Interviewer: The target is the protein costars from Dictyostelium discoideum: MDVDHEVKELVKFIKKLGTKGADGKYSVKYGVLFNDDDVANFFEALVGTLKAAKKRGIITFQGEILLQRVHDNVDVILLKDE

The starting antibody Fv is: VH: QVQLVQSGAEVKKPGASVKVSCKASGYTFTDYLINWVRQAPGQGLEWMGWILPIEGLTDYAQKVQGRVTMTADTSTSTAYMDLRSLRSDDTAVYYCARELFEGNTAKIDVWGQGTTVTVSS VL: DIVMTQTPLSLSVTPGQPASISCKSSQSLVDGRGRILLYWYLQKPGQPPQLLIYELSNRYSGVPDRFSGSGSGTDFTLKISRVEAEDVGIYYCMQDLNLPPTFGQGTKVEIK

Here is the predicted structure of the unmutated complex.
């Protein structure tokens, strides 16, 4: 598993599936990411990739962890567009 | 070994409260749901609610909403279920069970041994 | 609430013979990703439930391959290809698509 590659692809998915707000940042609900067929096929462990991206300052989200069905309505916000 | 160990049997009168503990070991307690499920004598399984320990977030079955409080102590890896205003039809074995989120799957996989709560006059 | 209906409620099987348990849901258990959120549990006498099958057809770790799950969005089957004495107990199906998660009423499997 290449975490750098996974995080790079995560950024692409957030832009594809999310919306750009007035502040210029893309945002997507966790449930939308999790339920997307391409996301499901790409990431073995989406929760781990999201934690790594948050730790790197590439994304943010409220709370400590994103679990399917529990956190469906939590926003995943893109901080760095690279 | 992933393990959930529950507190011992309780006998209560109607109108009292019971608090069942569920001590977890062998995994990251904070990061996964603890479900509470009960089973009345000779009956099937009935979900009561869950807690996410790291956030203290809960969701309760409608039938027990207002009478149940689920808590977690992350320093001791222990979940608690407090059921108040007990009635005779609350007589059951109460289970805690971990919900594991692994990859793109979710499953309630490890169960405590159960705690018998008897409510009788 | 999604109602889960099991048949039969009781089953007596000669060791080494197959067994089949049906579970029907009152609505589709297919989620937004196309997963079928159906689970099977075995409760052996005096024990808590143990997970056998998750998400329709996946065997949980340590579950023998004589157990298999199958079905559609509302009609599900647990099969035991060769019943052994250790398989005695009450089998429950469960759905986890919608809160509250709900269980079938159980199928008691006995050895005759």
């Amino acid at each position: 598993m290449d975490v750098d590659h996974e995080v790079k692809e995560l950024v692409k998915f957030i832009k594809k599936l999310g919306t750009k707000g007035a502040d210029g940042k893309y945002s997507v609900k966790y449930g939308v990411l999790f339920n997307d067929d391409d996301v499901a096929n790409f990431f073995e462990a989406l929760v781990g990739t999201l934690k790594a991206a948050k730790k790197r300052g590439i994304i943010t989200f409220q709370g400590e962890i994103l679990l399917q069905r529990v956190h469906d309505n939590v926003d995943v916000i893109l901080l760095k567009d690279e | 070994q992933v393990q959930l160990v529950q507190s011992g049997a309780e006998v209560k009168k109607p109108g009292a409260s019971v608090k069942v503990s569920c001590k977890a070991s062998g995994y990251t307690f904070t990061d996964y749901l603890i479900n509470w499920v009960r089973q009345a004598p000779g009956q099937g399984l009935e979900w009561m609610g869950w807690i996410l320990p790291i956030e203290g977030l809960t969701d309760y079955a409608q039938k027990v909403q207002g009478r149940v409080t689920m808590t977690a102590d992350t320093s001791t890896s222990t979940a608690y279920m407090d059921l108040r205003s007990l009635r005779s039809d609350d007589t059951a074995v109460y289970y805690c069970a971990r919900e594991l989120f692994e990859g793109n799957t979710a499953k309630i996989d490890v169960w405590g041994q159960g705690t018998t709560v008897t409510v009788s006059s | 609430d999604i109602v889960m209906t099991q048949t039969p409620l009781s089953l007596s099987v000669t060791p080494g013979q197959p067994a089949s348990i049906s579970c029907k849901s009152s609505q589709s258990l297919v989620d937004g990703r196309g997963r079928i959120l159906l689970y099977w549990y075995l409760q052996k006498p005096g024990q808590p439930p143990q997970l056998l099958i998750y998400e329709l057809s996946n065997r949980y770790s340590g579950v023998p391959d004589r157990f298999s799950g199958s079905g559609s969005g509302t009609d599900f089957t647990l099969k035991i290809s060769r019943v052994e004495a250790e398989d005695v107990g009450i089998y429950y199906c469960m759905q986890d698509l919608n809160l509250p998660p709900t269980f079938g009423q159980g199928t008691k499997v006995e050895i005759k």

Where do they meet?

Designer: Mainly at the target loop from Glu64 to His71. Its Leu67 and Val70 lie against hydrophobic heavy-chain residues, while its Arg69 forms salt bridges with heavy Glu99 and light Asp96. A second target patch includes Phe34 and Phe43. Numbering runs sequentially along each chain. All structures and outcomes here are computed predictions, untested by experiment.

Interviewer: What does heavy E102S with light L37Y do?

Designer: It underperforms the start badly in silico. Heavy Glu102 has no stable contact, and light Leu37 only grazes target Arg69. The mutant cannot be placed reliably, and those sparse contacts don't explain why.

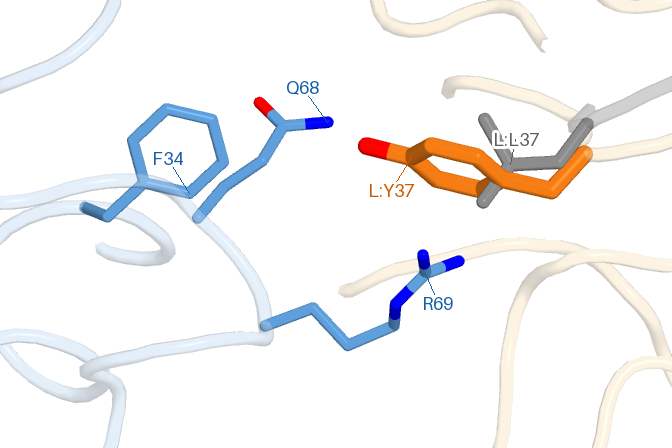
Light L37Y beside target Phe34, Gln68 and Arg69, with the old side chain gray, the new one orange and target residues blue. Here and below, any dashes link polar atoms that lie close in one sampled model; only those that persist from model to model count as bonds in the text.

Interviewer: And heavy D31Y/F101Y with light L37Y/Y60F?

Designer: This also falls far below the start, with no trustworthy pose. It removes heavy Asp31's salt bridge to target Lys51, but any of the four replacements could be responsible.

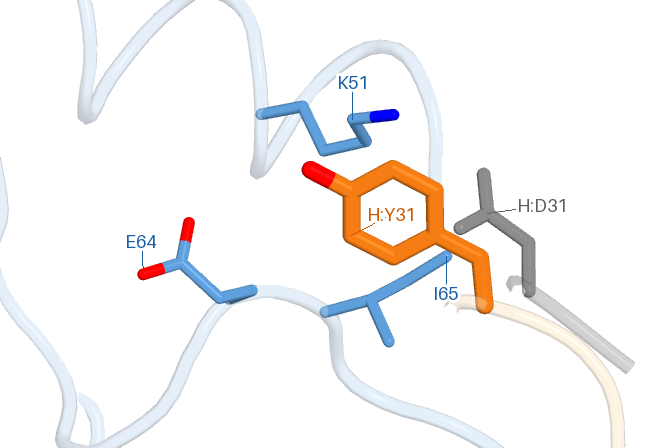
Heavy D31Y with target Lys51, Glu64 and Ile65.

Interviewer: What about heavy Y32S/F101Y with light R35K/Y60F?

Designer: It outperforms the start in silico and becomes the running best. Heavy Tyr101 keeps the packing against target Leu67 and Gln68. Light Lys35 gives up arginine's contacts with target Phe34 and Gln68, but no longer puts positive charge beside target Arg69, which may relieve repulsion. The other two positions make no steady contact. Elsewhere, hydrogen bonds shift, with heavy Asn104 gaining one to the target's Leu46 backbone. No single replacement can take the credit.

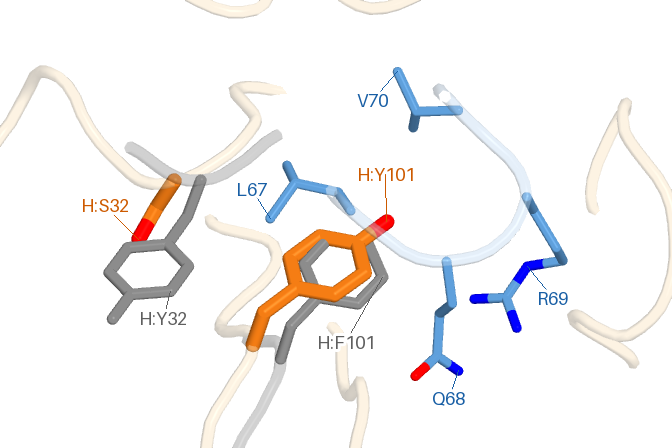
Heavy Y32S/F101Y with target Leu67, Gln68, Arg69 and Val70.

Interviewer: On that background, heavy E55Y/G103I/N104I with light R33M?

Designer: The mutant underperforms severely in silico and has no dependable pose. Heavy Asn104 hydrogen-bonds to the target backbone at Phe43, Glu44 and Leu46, which isoleucine's side chain cannot do. Losing heavy Glu55's bonds to target Glu64 and His71 may add to the damage.

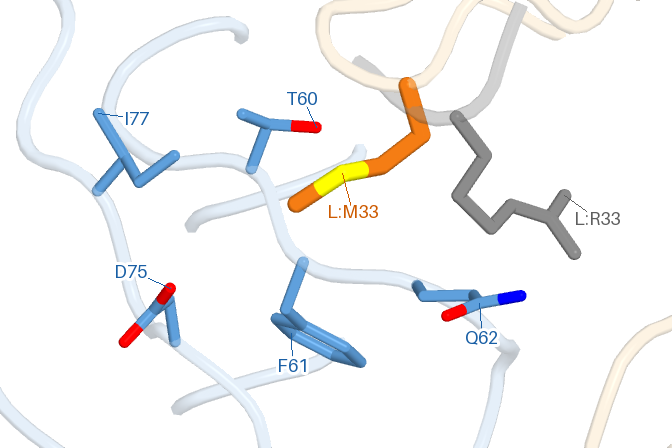
Light R33M, with the old binder overlaid on the new pose, near target Thr60, Phe61 and Gln62.

Interviewer: How does heavy D31Y/A106E with light D96A/L97P fare?

Designer: It underperforms the running best in silico. Light Pro97 picks up a backbone hydrogen bond to target Arg69, and heavy Glu106 rests against target Gln68. However, that arginine loses both salt bridges, and the new contacts probably cannot substitute for charge pairing.

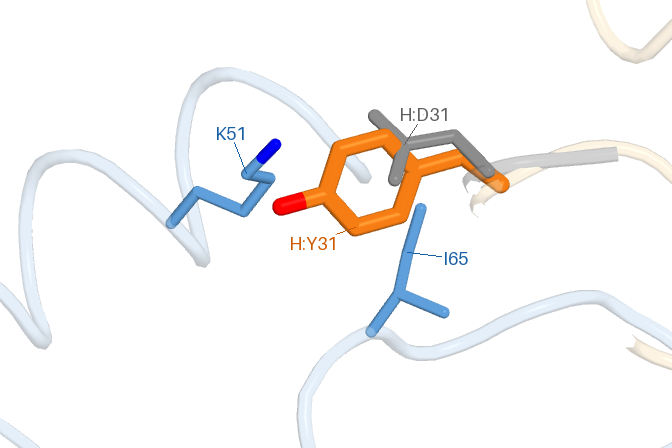
Heavy D31Y with target Lys51 and Ile65.

Interviewer: And just heavy D31Y with light L37Y?

Designer: In silico, the pair underperforms. Heavy Tyr31 meets target Ile65 as aspartate does, and light Tyr37 adds a hydrogen bond to target Gln68. Yet heavy Leu33 loses target Val70, and heavy Asn104 loses target Phe34 and Leu46. The added bulk may shift the interface.

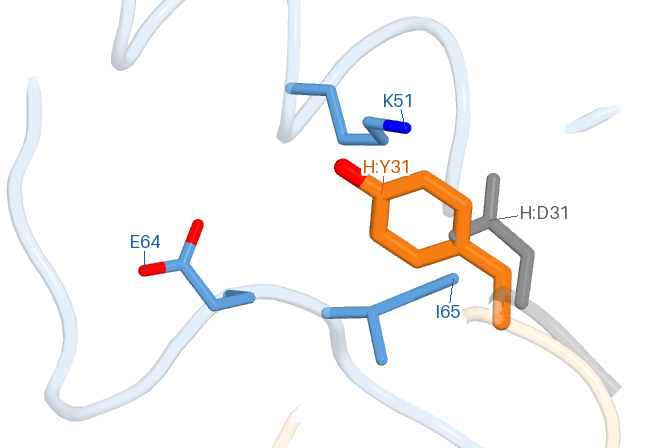
Heavy D31Y beside target Lys51, Glu64 and Ile65.

Interviewer: What of heavy L33V/I54N/E55G with light G32S?

Designer: It underperforms by a wide margin in silico, leaving the placement uncertain. The three original heavy residues together contact target Glu64, Leu67, Val70 and His71. Shortening two and making the third polar plausibly strips support from that loop.

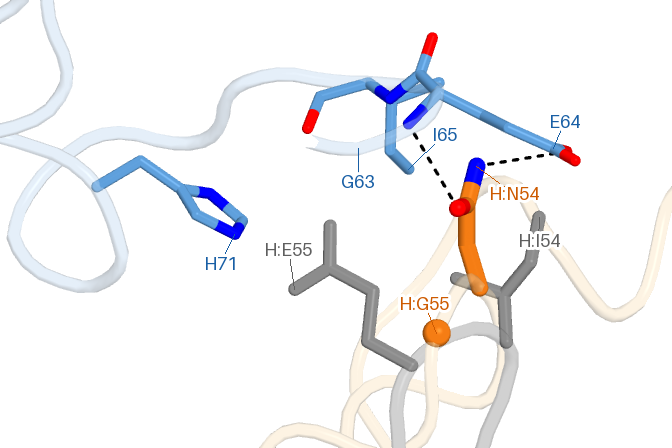
Heavy I54N/E55G with target Gly63, Glu64, Ile65 and His71.

Interviewer: Heavy I54R/E55Y/N104V with light D96T?

Designer: That ranks far below the running best, without a reliable pose. It removes polar partners for three parts of the target at once: His71, the backbone around Glu44, and Arg69. Their separate costs are unknown.

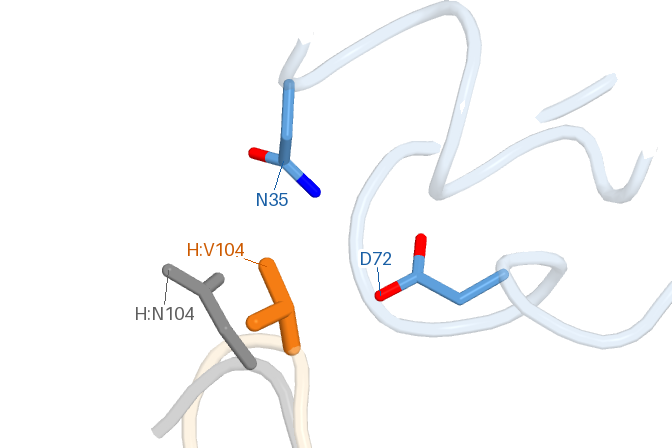
Heavy N104V, with the old binder overlaid on the new pose, near target Asn35 and Asp72.

Interviewer: What happens with heavy E99R/Y101F?

Designer: The mutant underperforms in silico. Heavy Phe101 preserves the ring's packing, while heavy Arg99 turns a salt bridge with target Arg69 into two neighboring positive charges. Repulsion is the likelier cause.

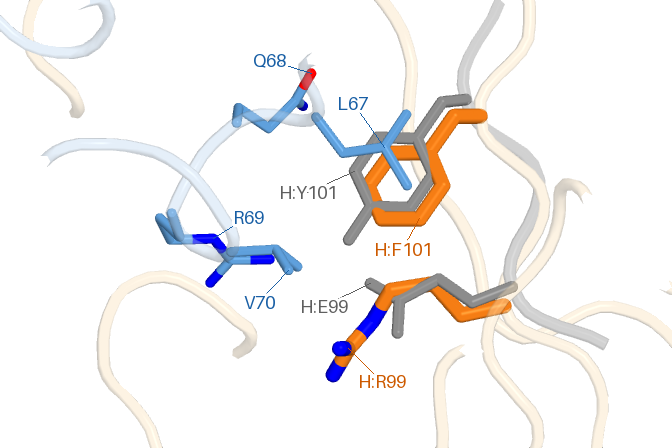
Heavy E99R/Y101F with target Leu67, Gln68, Arg69 and Val70.

Interviewer: And light L97K alone?

Designer: It roughly ties in silico and is not kept. Leucine and lysine both just brush target Arg69, and the contacts gained and lost elsewhere seem to balance.

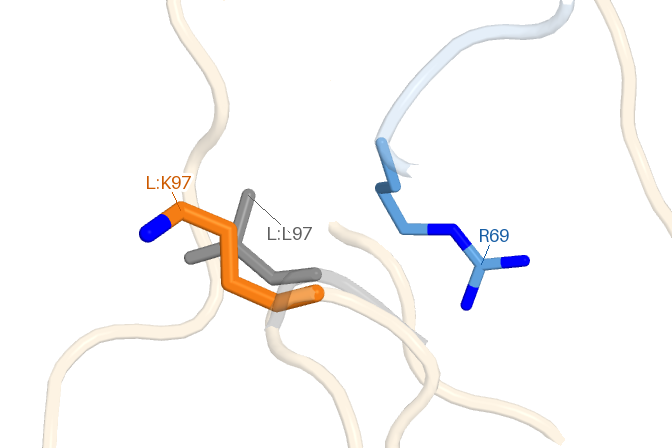
Light L97K with target Arg69.

Interviewer: How about heavy E55T/Y101S?

Designer: It underperforms sharply in silico, and no convincing pose emerges. Threonine lacks glutamate's reach toward target His71, and serine has no ring to cover target Leu67 and Gln68. Either loss could matter.

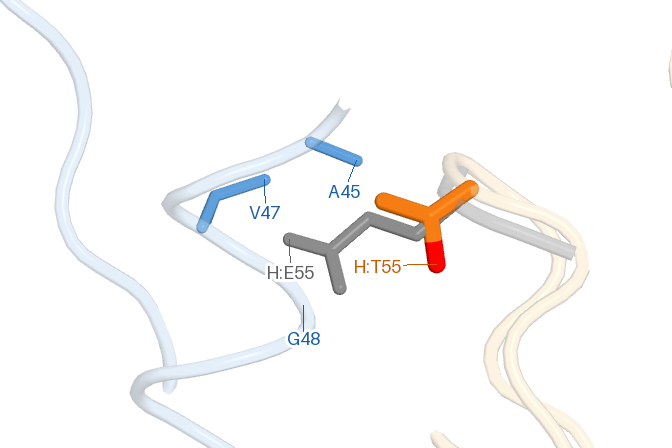
Heavy E55T, with the old binder overlaid on the new pose, near target Ala45, Val47 and Gly48.

Interviewer: And heavy L57K/Y101F?

Designer: This outperforms the running best in silico, and both replacements carry forward. Heavy Leu57 hardly reaches the target, whereas lysine, long and tipped with a hydrogen-bond donor, bonds to the target's Val70 backbone. Heavy Phe101 packs as tyrosine does. The new bond is a plausible explanation, though it is not isolated.

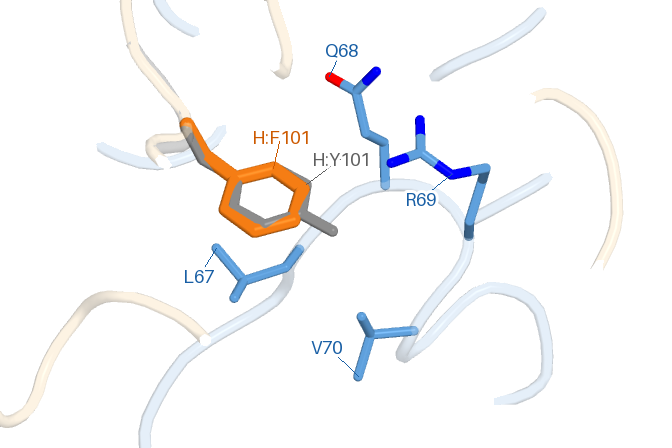
Heavy Y101F with target Leu67, Gln68, Arg69 and Val70.

Interviewer: What does light L37A do?

Designer: It underperforms in silico. Alanine loses leucine's faint contact with target Arg69, light Asp96 stops packing against that arginine, and heavy Lys57 loses its backbone bond. Light Leu37 may help shape the site despite touching so little.

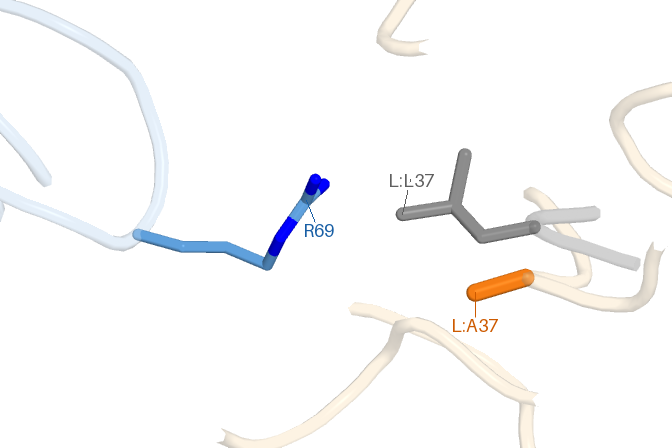
Light L37A with target Arg69.

Interviewer: Heavy D31Y/F101Y with light L37Y/L97W?

Designer: In silico it underperforms heavily, with no credible placement. Both light leucines sit at the edge of target Arg69, so larger rings might crowd it, but that is inference.

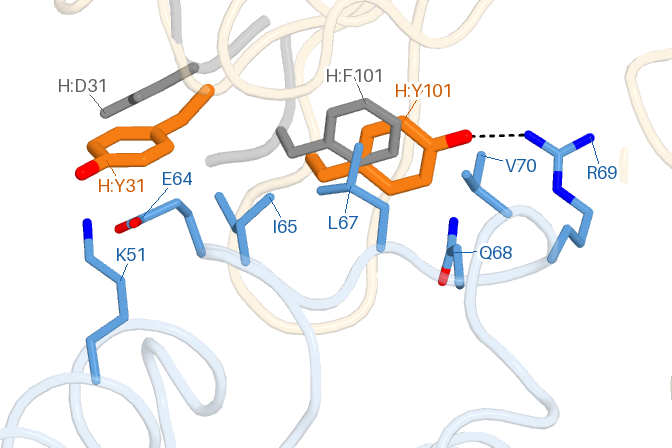
Heavy D31Y/F101Y with target residues including Glu64, Ile65, Leu67 and Arg69.

Interviewer: And heavy D31Y/F101Y by itself?

Designer: It about matches the running best in silico and is not adopted. Heavy Tyr31 hydrogen-bonds to target Glu64 and heavy Tyr101 to target Arg69, without net benefit. This implicates the light replacements in the previous mutant's drop.

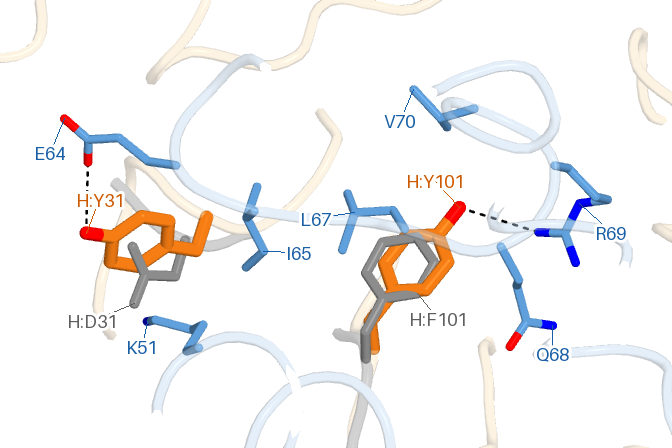
Heavy D31Y/F101Y beside target residues including Glu64, Ile65, Gln68 and Arg69.

Interviewer: What about heavy G103R?

Designer: It outperforms the running best in silico and takes its place. Glycine scarcely meets target Glu44, while arginine reaches it and forms a salt bridge. Heavy Lys57 also gains packing against target Val70. The improvement belongs to this one replacement, probably through the new charge pair.

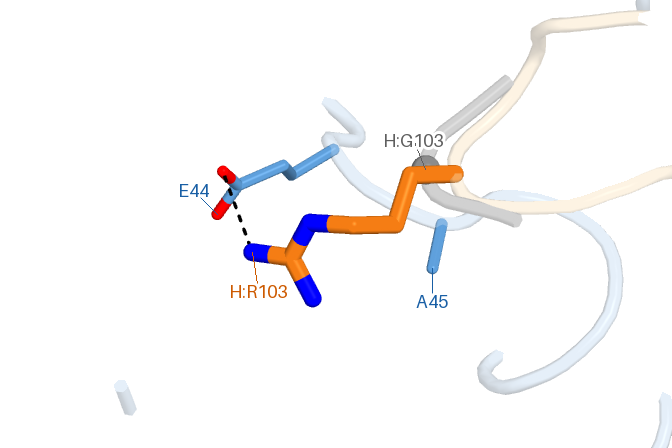
Heavy G103R with target Glu44 and Ala45.

Interviewer: Which design is best overall?

Designer: This one: VH: QVQLVQSGAEVKKPGASVKVSCKASGYTFTDSLINWVRQAPGQGLEWMGWILPIEGKTDYAQKVQGRVTMTADTSTSTAYMDLRSLRSDDTAVYYCARELFERNTAKIDVWGQGTTVTVSS VL: DIVMTQTPLSLSVTPGQPASISCKSSQSLVDGRGKILLYWYLQKPGQPPQLLIYELSNRFSGVPDRFSGSGSGTDFTLKISRVEAEDVGIYYCMQDLNLPPTFGQGTKVEIK

It carries heavy Y32S/L57K/G103R and light R35K/Y60F, with heavy Phe101 restored. It far outperforms the start in silico, although confidence in its predicted interface is only moderate.

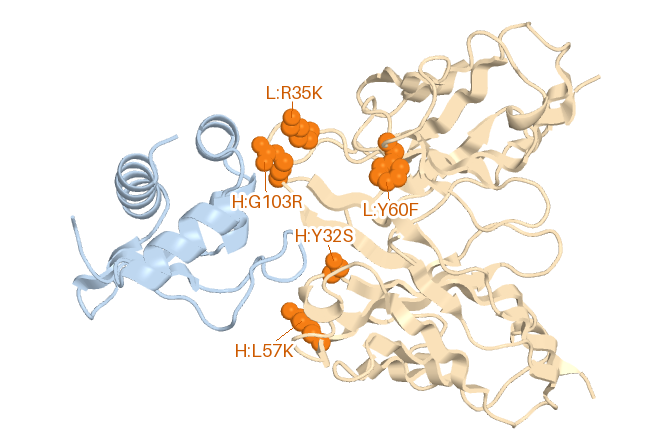
The whole final complex, with the target pale blue, the binder pale orange and side chains that differ from the start as orange spheres.

Interviewer: So what does this target want from a binder?

Designer: The predictions favor complementary charges: acidic heavy Glu99 and light Asp96 around target Arg69, and basic heavy Arg103 opposite target Glu44. They favor hydrophobic cover for target Ile65, Leu67 and Val70, supplied by heavy Leu33, Trp50, Leu52 and Ile54, plus an aromatic ring at heavy 101.

Polar side chains of suitable reach complete the modelled site. Heavy Glu55 bonds to target His71, while heavy Lys57 and Asn104 bond to the target backbone. Light Arg33 lies against the target helix around Phe34.

Avoid removing or reversing the acids beside target Arg69. Keep leucine at light 37, since alanine and every mutant with tyrosine there underperform. Be wary of replacing heavy Glu55 or Asn104 too: every such mutant loses a reliable pose, though always alongside other replacements.